Scientist: The target is HicA, the toxin of a bacterial toxin-antitoxin system. The site is a stretch of its strands, with neighbouring loops and helical residues.

Target: MRRKYKKTLELIFSRPVSGNVNWSDVVSLLKALGAEVDESRKGSRVGILLNGNVIIQHKPHPSPNMDKGAVESLRNFLIYCGVGL

Starting minibinder, 92 residues: SLAELEAVMERKSQKLFRQLRELPKIIAENPDDKEKIREEIDKFERQFKAGYNDARAYLRRNAPTEDVFKNQLEDFEDQGSFALEIAYRPLQ

Structure prediction before any mutation:
């Protein structure tokens, strides 16, 4: 796994929850983990399929960074998928 | 608060999703047993309808605005729809 993706993963798992998690970096990380990312859904909704698990996330706007609640939800999803540091 | 409502809705979505994860496995394990597959699809549809109604009732009691109600219910519905799309892939 590239150093960039490892840094993004570490940021998602940081405590306290980071406000600096960049959405584009998250999408790149998810694809590198083997996720399918469906950005064709209604509005800002993005479907994520990883290791047989599904979640809907919202692409942040106008900020490039995910809000802290969304980061926490993403972290819980990754744990559920068996992804950790 | 809105954060608490969002956390509750996330838990309802994950509960429903856990119930639905078994459908692709059952289809893969029983590819020629159409009656079994149909039974599991019917069970899933009942579970989704029950989960949707539960989520809607919760949001009617707790959503602070009509926008929150609509957005949260649409998110719940779309997660279920996406799970169905994934579950039905082996039949296509």
């Amino acid at each position: 796994m590239r150093r960039k993706y490892k840094k993004t993963l570490e940021l998602i798992f940081s405590r306290p929850v980071s406000g600096n998690v960049n959405w584009s970096d998250v999408v790149s990380l998810l694809k590198a983990l083997g996720a399918e990312v469906d950005e064709s859904r209604k509005g800002s909704r993005v479907g994520i399929l990883l290791n047989g698990n599904v979640i809907i996330q919202h692409k942040p706007h106008p900020s490039p960074n995910m809000d802290k609640g969304a980061v926490e939800s993403l972290r819980n999803f990754l744990i559920y998928c068996g992804v950790g540091l | 608060s809105l954060a608490e409502l969002e956390a509750v809705m996330e838990r309802k979505s994950q509960k429903l999703f856990r119930q639905l994860r078994e459908l692709p496995k059952i289809i893969a394990e029983n590819p020629d047993d159409k009656e079994k597959i149909r039974e599991e699809i019917d069970k899933f549809e009942r579970q989704f309808k029950a989960g949707y109604n539960d989520a809607r009732a919760y949001l009617r009691r707790n959503a602070p605005t009509e926008d929150v109600f609509k957005n949260q219910l649409e998110d719940f519905e779309d997660q279920g729809s996406f799970a169905l799309e994934i579950a039905y892939r082996p039949l296509q």

Colleague: Every complex here is a computed model, and every binding outcome is a prediction, not a measurement.

Scientist: The first round is D to A at position 78, in binder helix 3. The aspartate forms a salt bridge with target R41 and touches R45 and I56. What happens?

Colleague: Predicted binding is improved, and this becomes the parent sequence. Alanine touches only target I56. A small nonpolar group probably suits that spot better than a partly buried charge.

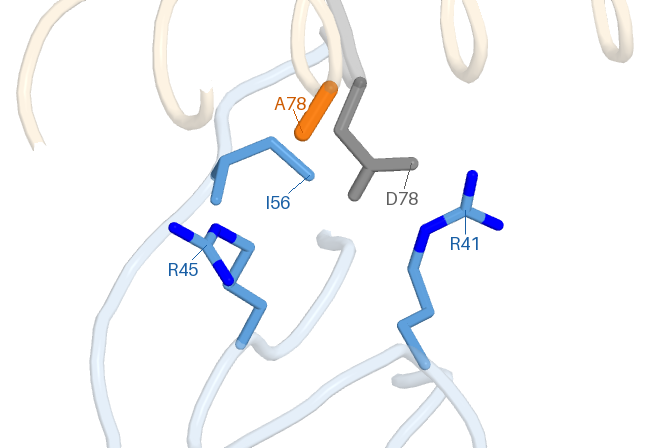
D to A at position 78, with the old side chain gray, the new one orange, and target R41, R45 and I56 blue. In every panel, a dashed line is a polar contact in that particular model; the description keeps to bonds found in a majority of the models.

Scientist: What about E to K at position 10, in helix 1? The glutamate hydrogen-bonds to target S73.

Colleague: It is superior by the score and carried forward. Lysine also bonds to S73, so the contacts don't explain the gain.

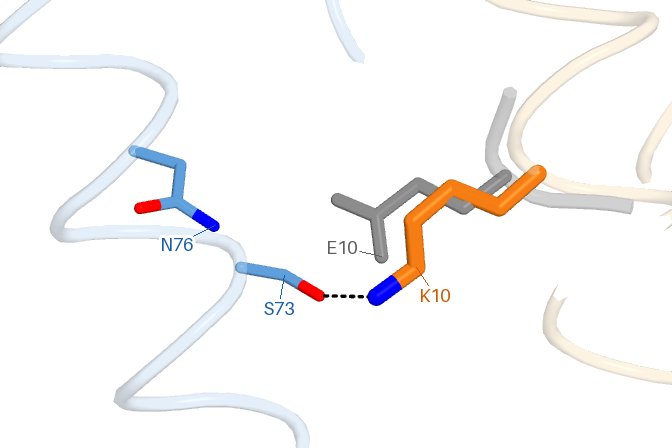
E to K at position 10, with target S73 and N76.

Scientist: Helix 3 now takes F to L at position 82 and I to L at position 86. The phenylalanine covers target R41, G47, I48, V54 and I56; the isoleucine meets L49.

Colleague: Predicted binding is greatly reduced. Binder L82 reaches target G47, L49 and V54, while binder L86 shifts to G52 and V54. Losing the broad ring may matter, but neither substitution is isolated.

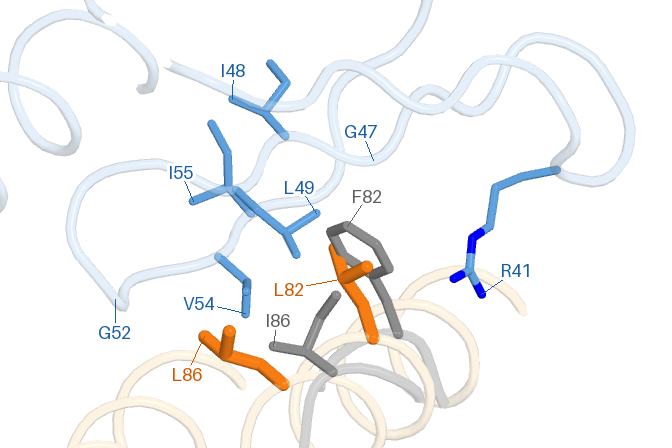
F to L at position 82 and I to L at position 86, with target G47, L49 and V54.

Scientist: And E to Y at position 74 with A to L at position 78? The glutamate, also in helix 3, pairs with target K42 and R45; the alanine touches I56.

Colleague: Far inferior by the score. The model cannot place this variant reliably, so lost charge pairing and crowding are only guesses.

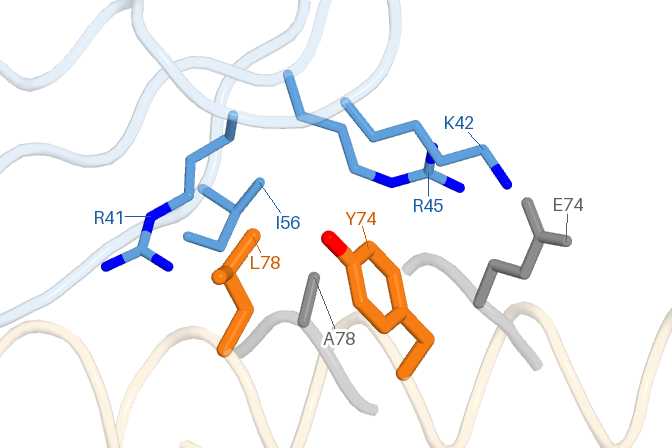
E to Y at position 74 and A to L at position 78, with target K42, R45 and I56.

Scientist: How does A to I at position 78 fare alone, beside target I56?

Colleague: Predicted binding is sharply reduced. Isoleucine touches target R41, R45 and I56, while binder D75 stops packing against target H58, and binder F82 leaves I56. The extra bulk seems to disturb its neighbours.

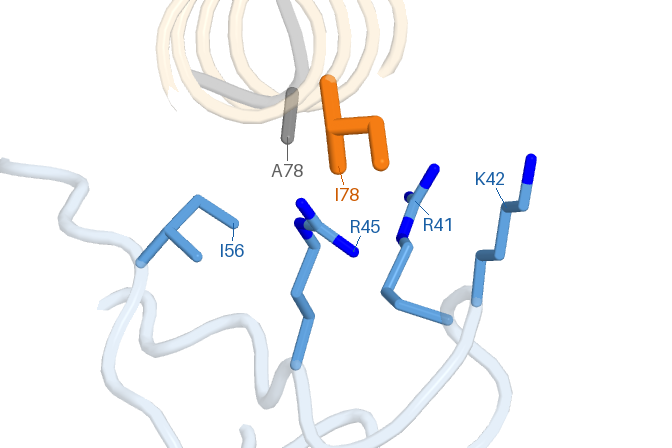
A to I at position 78, with target R41, R45 and I56.

Scientist: The next round is R to F at position 89, in helix 3, where arginine forms a salt bridge with target E36.

Colleague: The variant is far inferior by the score. Its placement is uncertain, though phenylalanine cannot supply that charge pairing.

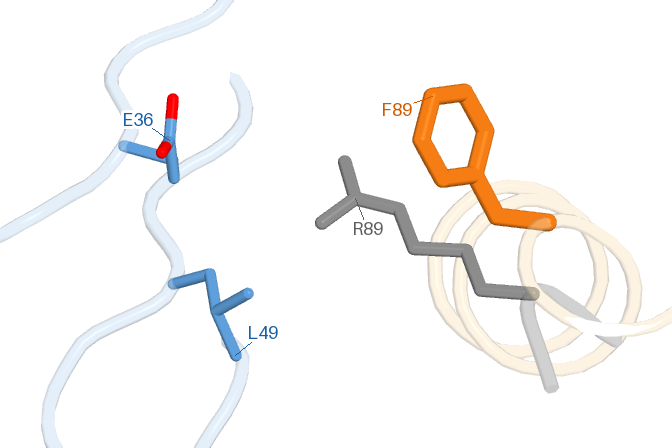
R to F at position 89, with target E36 and L49.

Scientist: Consider D to H at position 75 with E to W at position 85, both in helix 3. The aspartate pairs with target R45 and hydrogen-bonds to H58; the glutamate pairs with R41, near the like-charged D38.

Colleague: Predicted binding is greatly reduced, and no dependable arrangement emerges. Removing acids that face target arginines is a plausible cause.

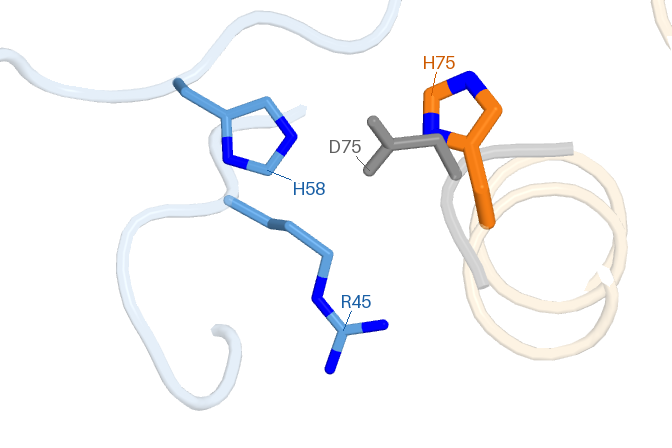
D to H at position 75, with target R45 and H58.

Scientist: What of D to W at position 75 with Q to M at position 79? The aspartate holds target R45 and H58; the glutamine, a helical turn along, hydrogen-bonds to the backbone of V54 and I56.

Colleague: By the score, it is far inferior. Tryptophan only grazes target I56, methionine lies against V54, I55 and I56, and binder E74 loses target K42. The lost polar contacts may outweigh any added packing.

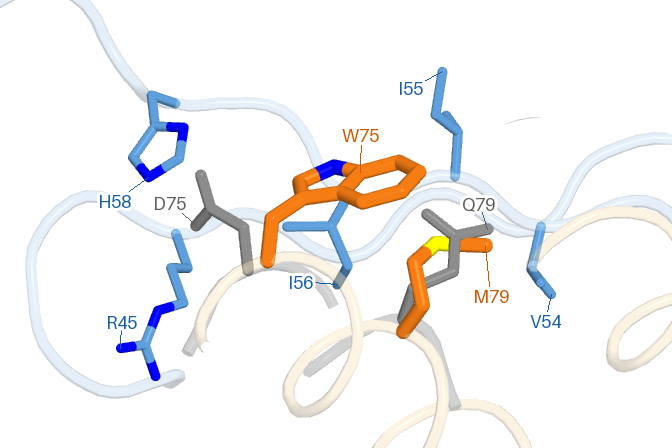
D to W at position 75 and Q to M at position 79, with target R45, V54, I56 and H58.

Scientist: Then comes D to A at position 75 with A to L at position 78, replacing the partners of target R45, H58 and I56.

Colleague: Predicted binding is much reduced. Without a trustworthy model, the contacts cannot say why, though the result fits earlier losses at both positions.

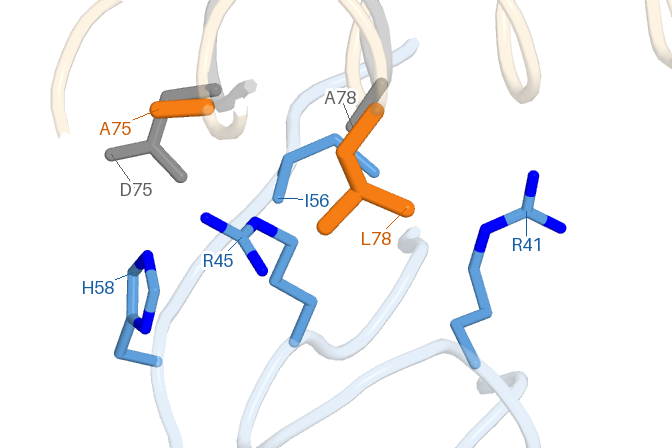
D to A at position 75 and A to L at position 78, laid onto the earlier design's pose, with target R45, I56 and H58.

Scientist: And E to Y at position 74 with E to R at position 85? The first glutamate pairs with target K42 and R45, the second with R41.

Colleague: That is far inferior by the score, with no reliable placement. Losing both acids and adding a positive charge probably suits this basic patch poorly.

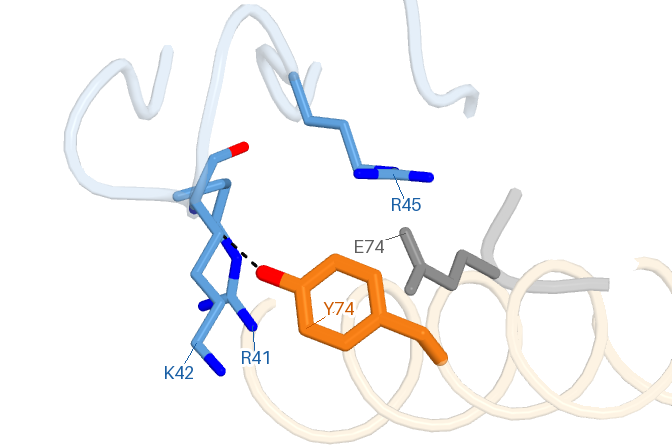
E to Y at position 74, with target R41, K42 and R45.

Scientist: What does A to D at position 78 do, returning aspartate where alanine meets target I56?

Colleague: Predicted binding is strongly reduced. The salt bridge to target R41 returns, but binder E74 loses its bridge to target K42. As in the first round, alanine seems the better fit.

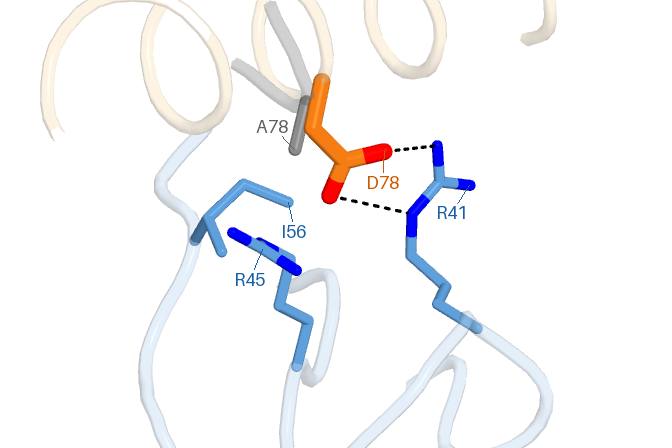
A to D at position 78, with target R41, R45 and I56.

Scientist: This round combines F to R at position 17 and Q to L at position 79. The phenylalanine, in helix 1, touches target N53, V54, F77 and Y80; the glutamine bonds to the V54 and I56 backbone.

Colleague: Predicted binding is improved, and both enter the parent sequence. Arginine rests on target V54 and I55, leucine on those and I56. Binder L20, S81 and F82 gain contacts with target V54, R41 and L49, respectively. Nonpolar packing along the strand may help, but neither substitution can be credited alone.

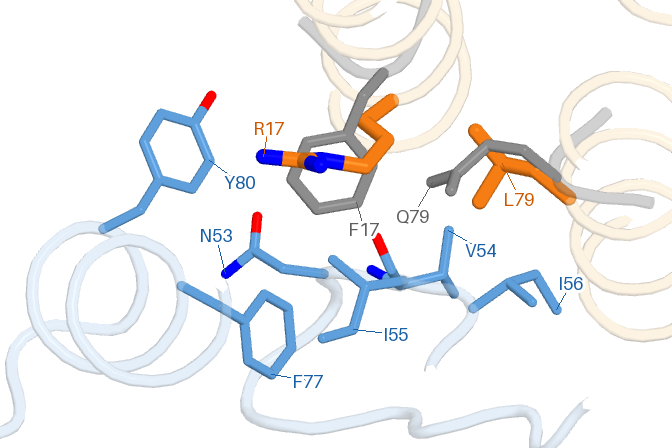
F to R at position 17 and Q to L at position 79, with target V54, I55, I56 and Y80.

Scientist: How about R to M at position 21, in helix 1? The arginine just brushes target N51, G52 and N53.

Colleague: It is inferior by the score. Methionine settles against target N53; perhaps this polar turn prefers a hydrogen-bond donor.

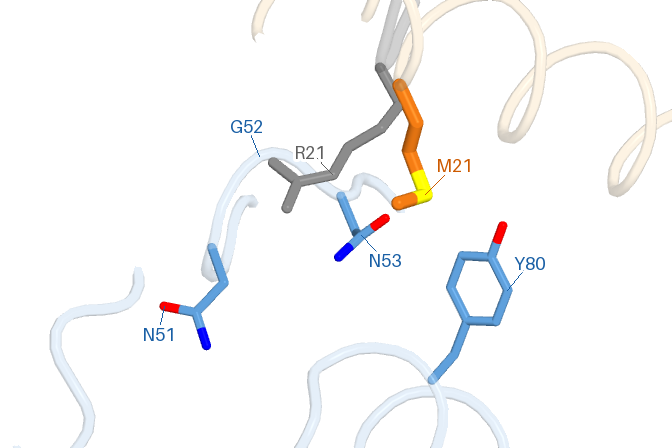
R to M at position 21, with target N51, G52 and N53.

Scientist: And R to K at position 89, the partner of target E36?

Colleague: Predicted binding is greatly reduced. Lysine keeps the salt bridge, so the contacts leave this unexplained. Arginine's broader, forked head may matter beyond its charge.

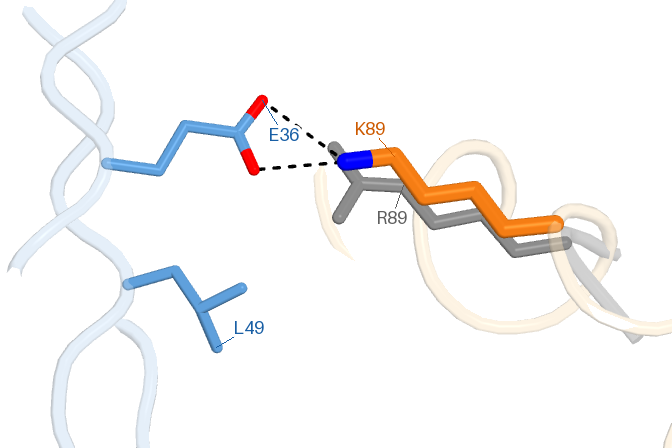
R to K at position 89, with target E36 and L49.

Scientist: Next is N to E at position 71, in helix 3, with A to D at position 78. The asparagine skims target R45, and the alanine touches I56.

Colleague: The pair is far inferior by the score. Glutamate scarcely reaches target R45 and H58; aspartate meets R41 and R45 but leaves I56. Aspartate is the likelier cause, given its effect alone.

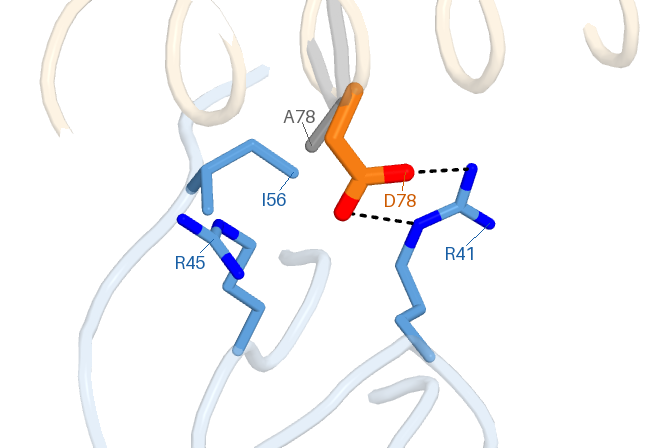
A to D at position 78, with target R41, R45 and I56.

Scientist: What follows from L to A at position 20 with S to E at position 81? The leucine, in helix 1, touches target V54; the serine, in helix 3, hydrogen-bonds to R41.

Colleague: Predicted binding is improved, and both are kept. Each new residue only grazes the old partner, while binder R21 gains packing against target G52. The contacts offer no clear explanation.

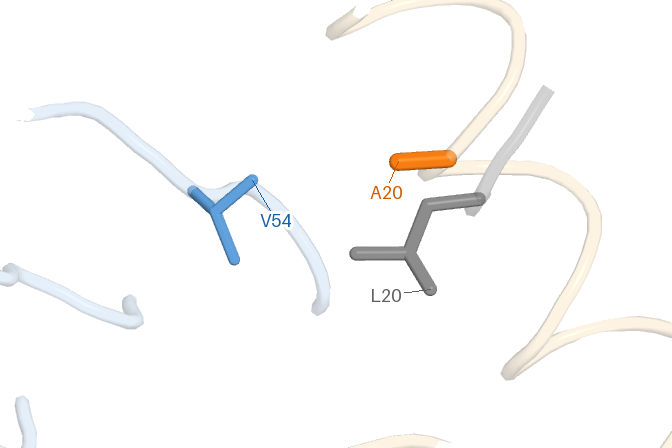
L to A at position 20, with target V54.

Scientist: And R to W at position 17 with D to Y at position 75? The arginine lies on target V54 and I55; the aspartate holds R45 and H58.

Colleague: It is far inferior by the score. Tryptophan contacts target L49, G52 and V54, tyrosine bonds to the I56 backbone, and binder R21 trades its bonds to target N51 and N53 for one to G52. Losing the aspartate may be costly, although it is never replaced alone.

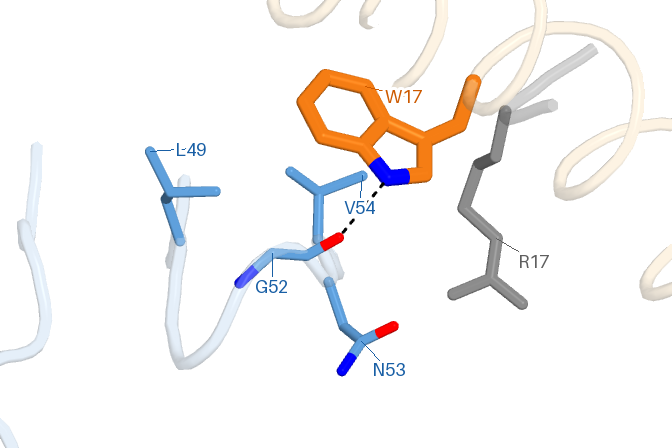
R to W at position 17, with the old binder laid onto the new pose and target L49, G52 and V54.

Scientist: Which design is best overall?

Colleague: The one carrying K10, R17, A20, A78, L79 and E81. It is far superior to the start by the score, with a confidently predicted interface.

Its sequence: SLAELEAVMKRKSQKLRRQARELPKIIAENPDDKEKIREEIDKFERQFKAGYNDARAYLRRNAPTEDVFKNQLEDFEALGEFALEIAYRPLQ

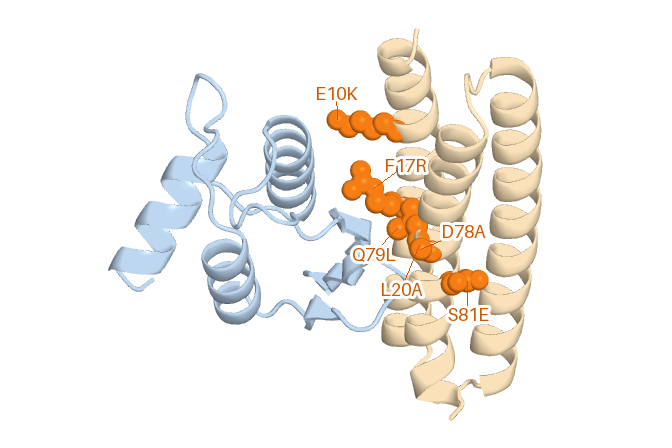
The whole final complex, with the target pale blue, the binder pale orange, and side chains differing from the start as orange spheres.

Scientist: So what does this target want from a binder?

Colleague: The predictions favor a nonpolar centre flanked by complementary charges, mostly on helix 3. In the centre, binder A78 stays small against target I56, while binder L79, aromatic F82 and I86 cover the target strands around L49 and V54. On the flanks, binder acids E74, D75 and E85 meet target K42, R45, H58 and R41, and binder R89 meets target E36.

On helix 1, they favor lysine at 10 and arginine at 21, the latter bonding to target N51 and N53. Binder R17 with L79, and A20 with E81, are supported only as pairs. The predictions argue against bulk or an acid at 78 and against replacing arginine at 89, even with lysine. From combined substitutions, they also caution against removing the flanking acids or the ring at 82.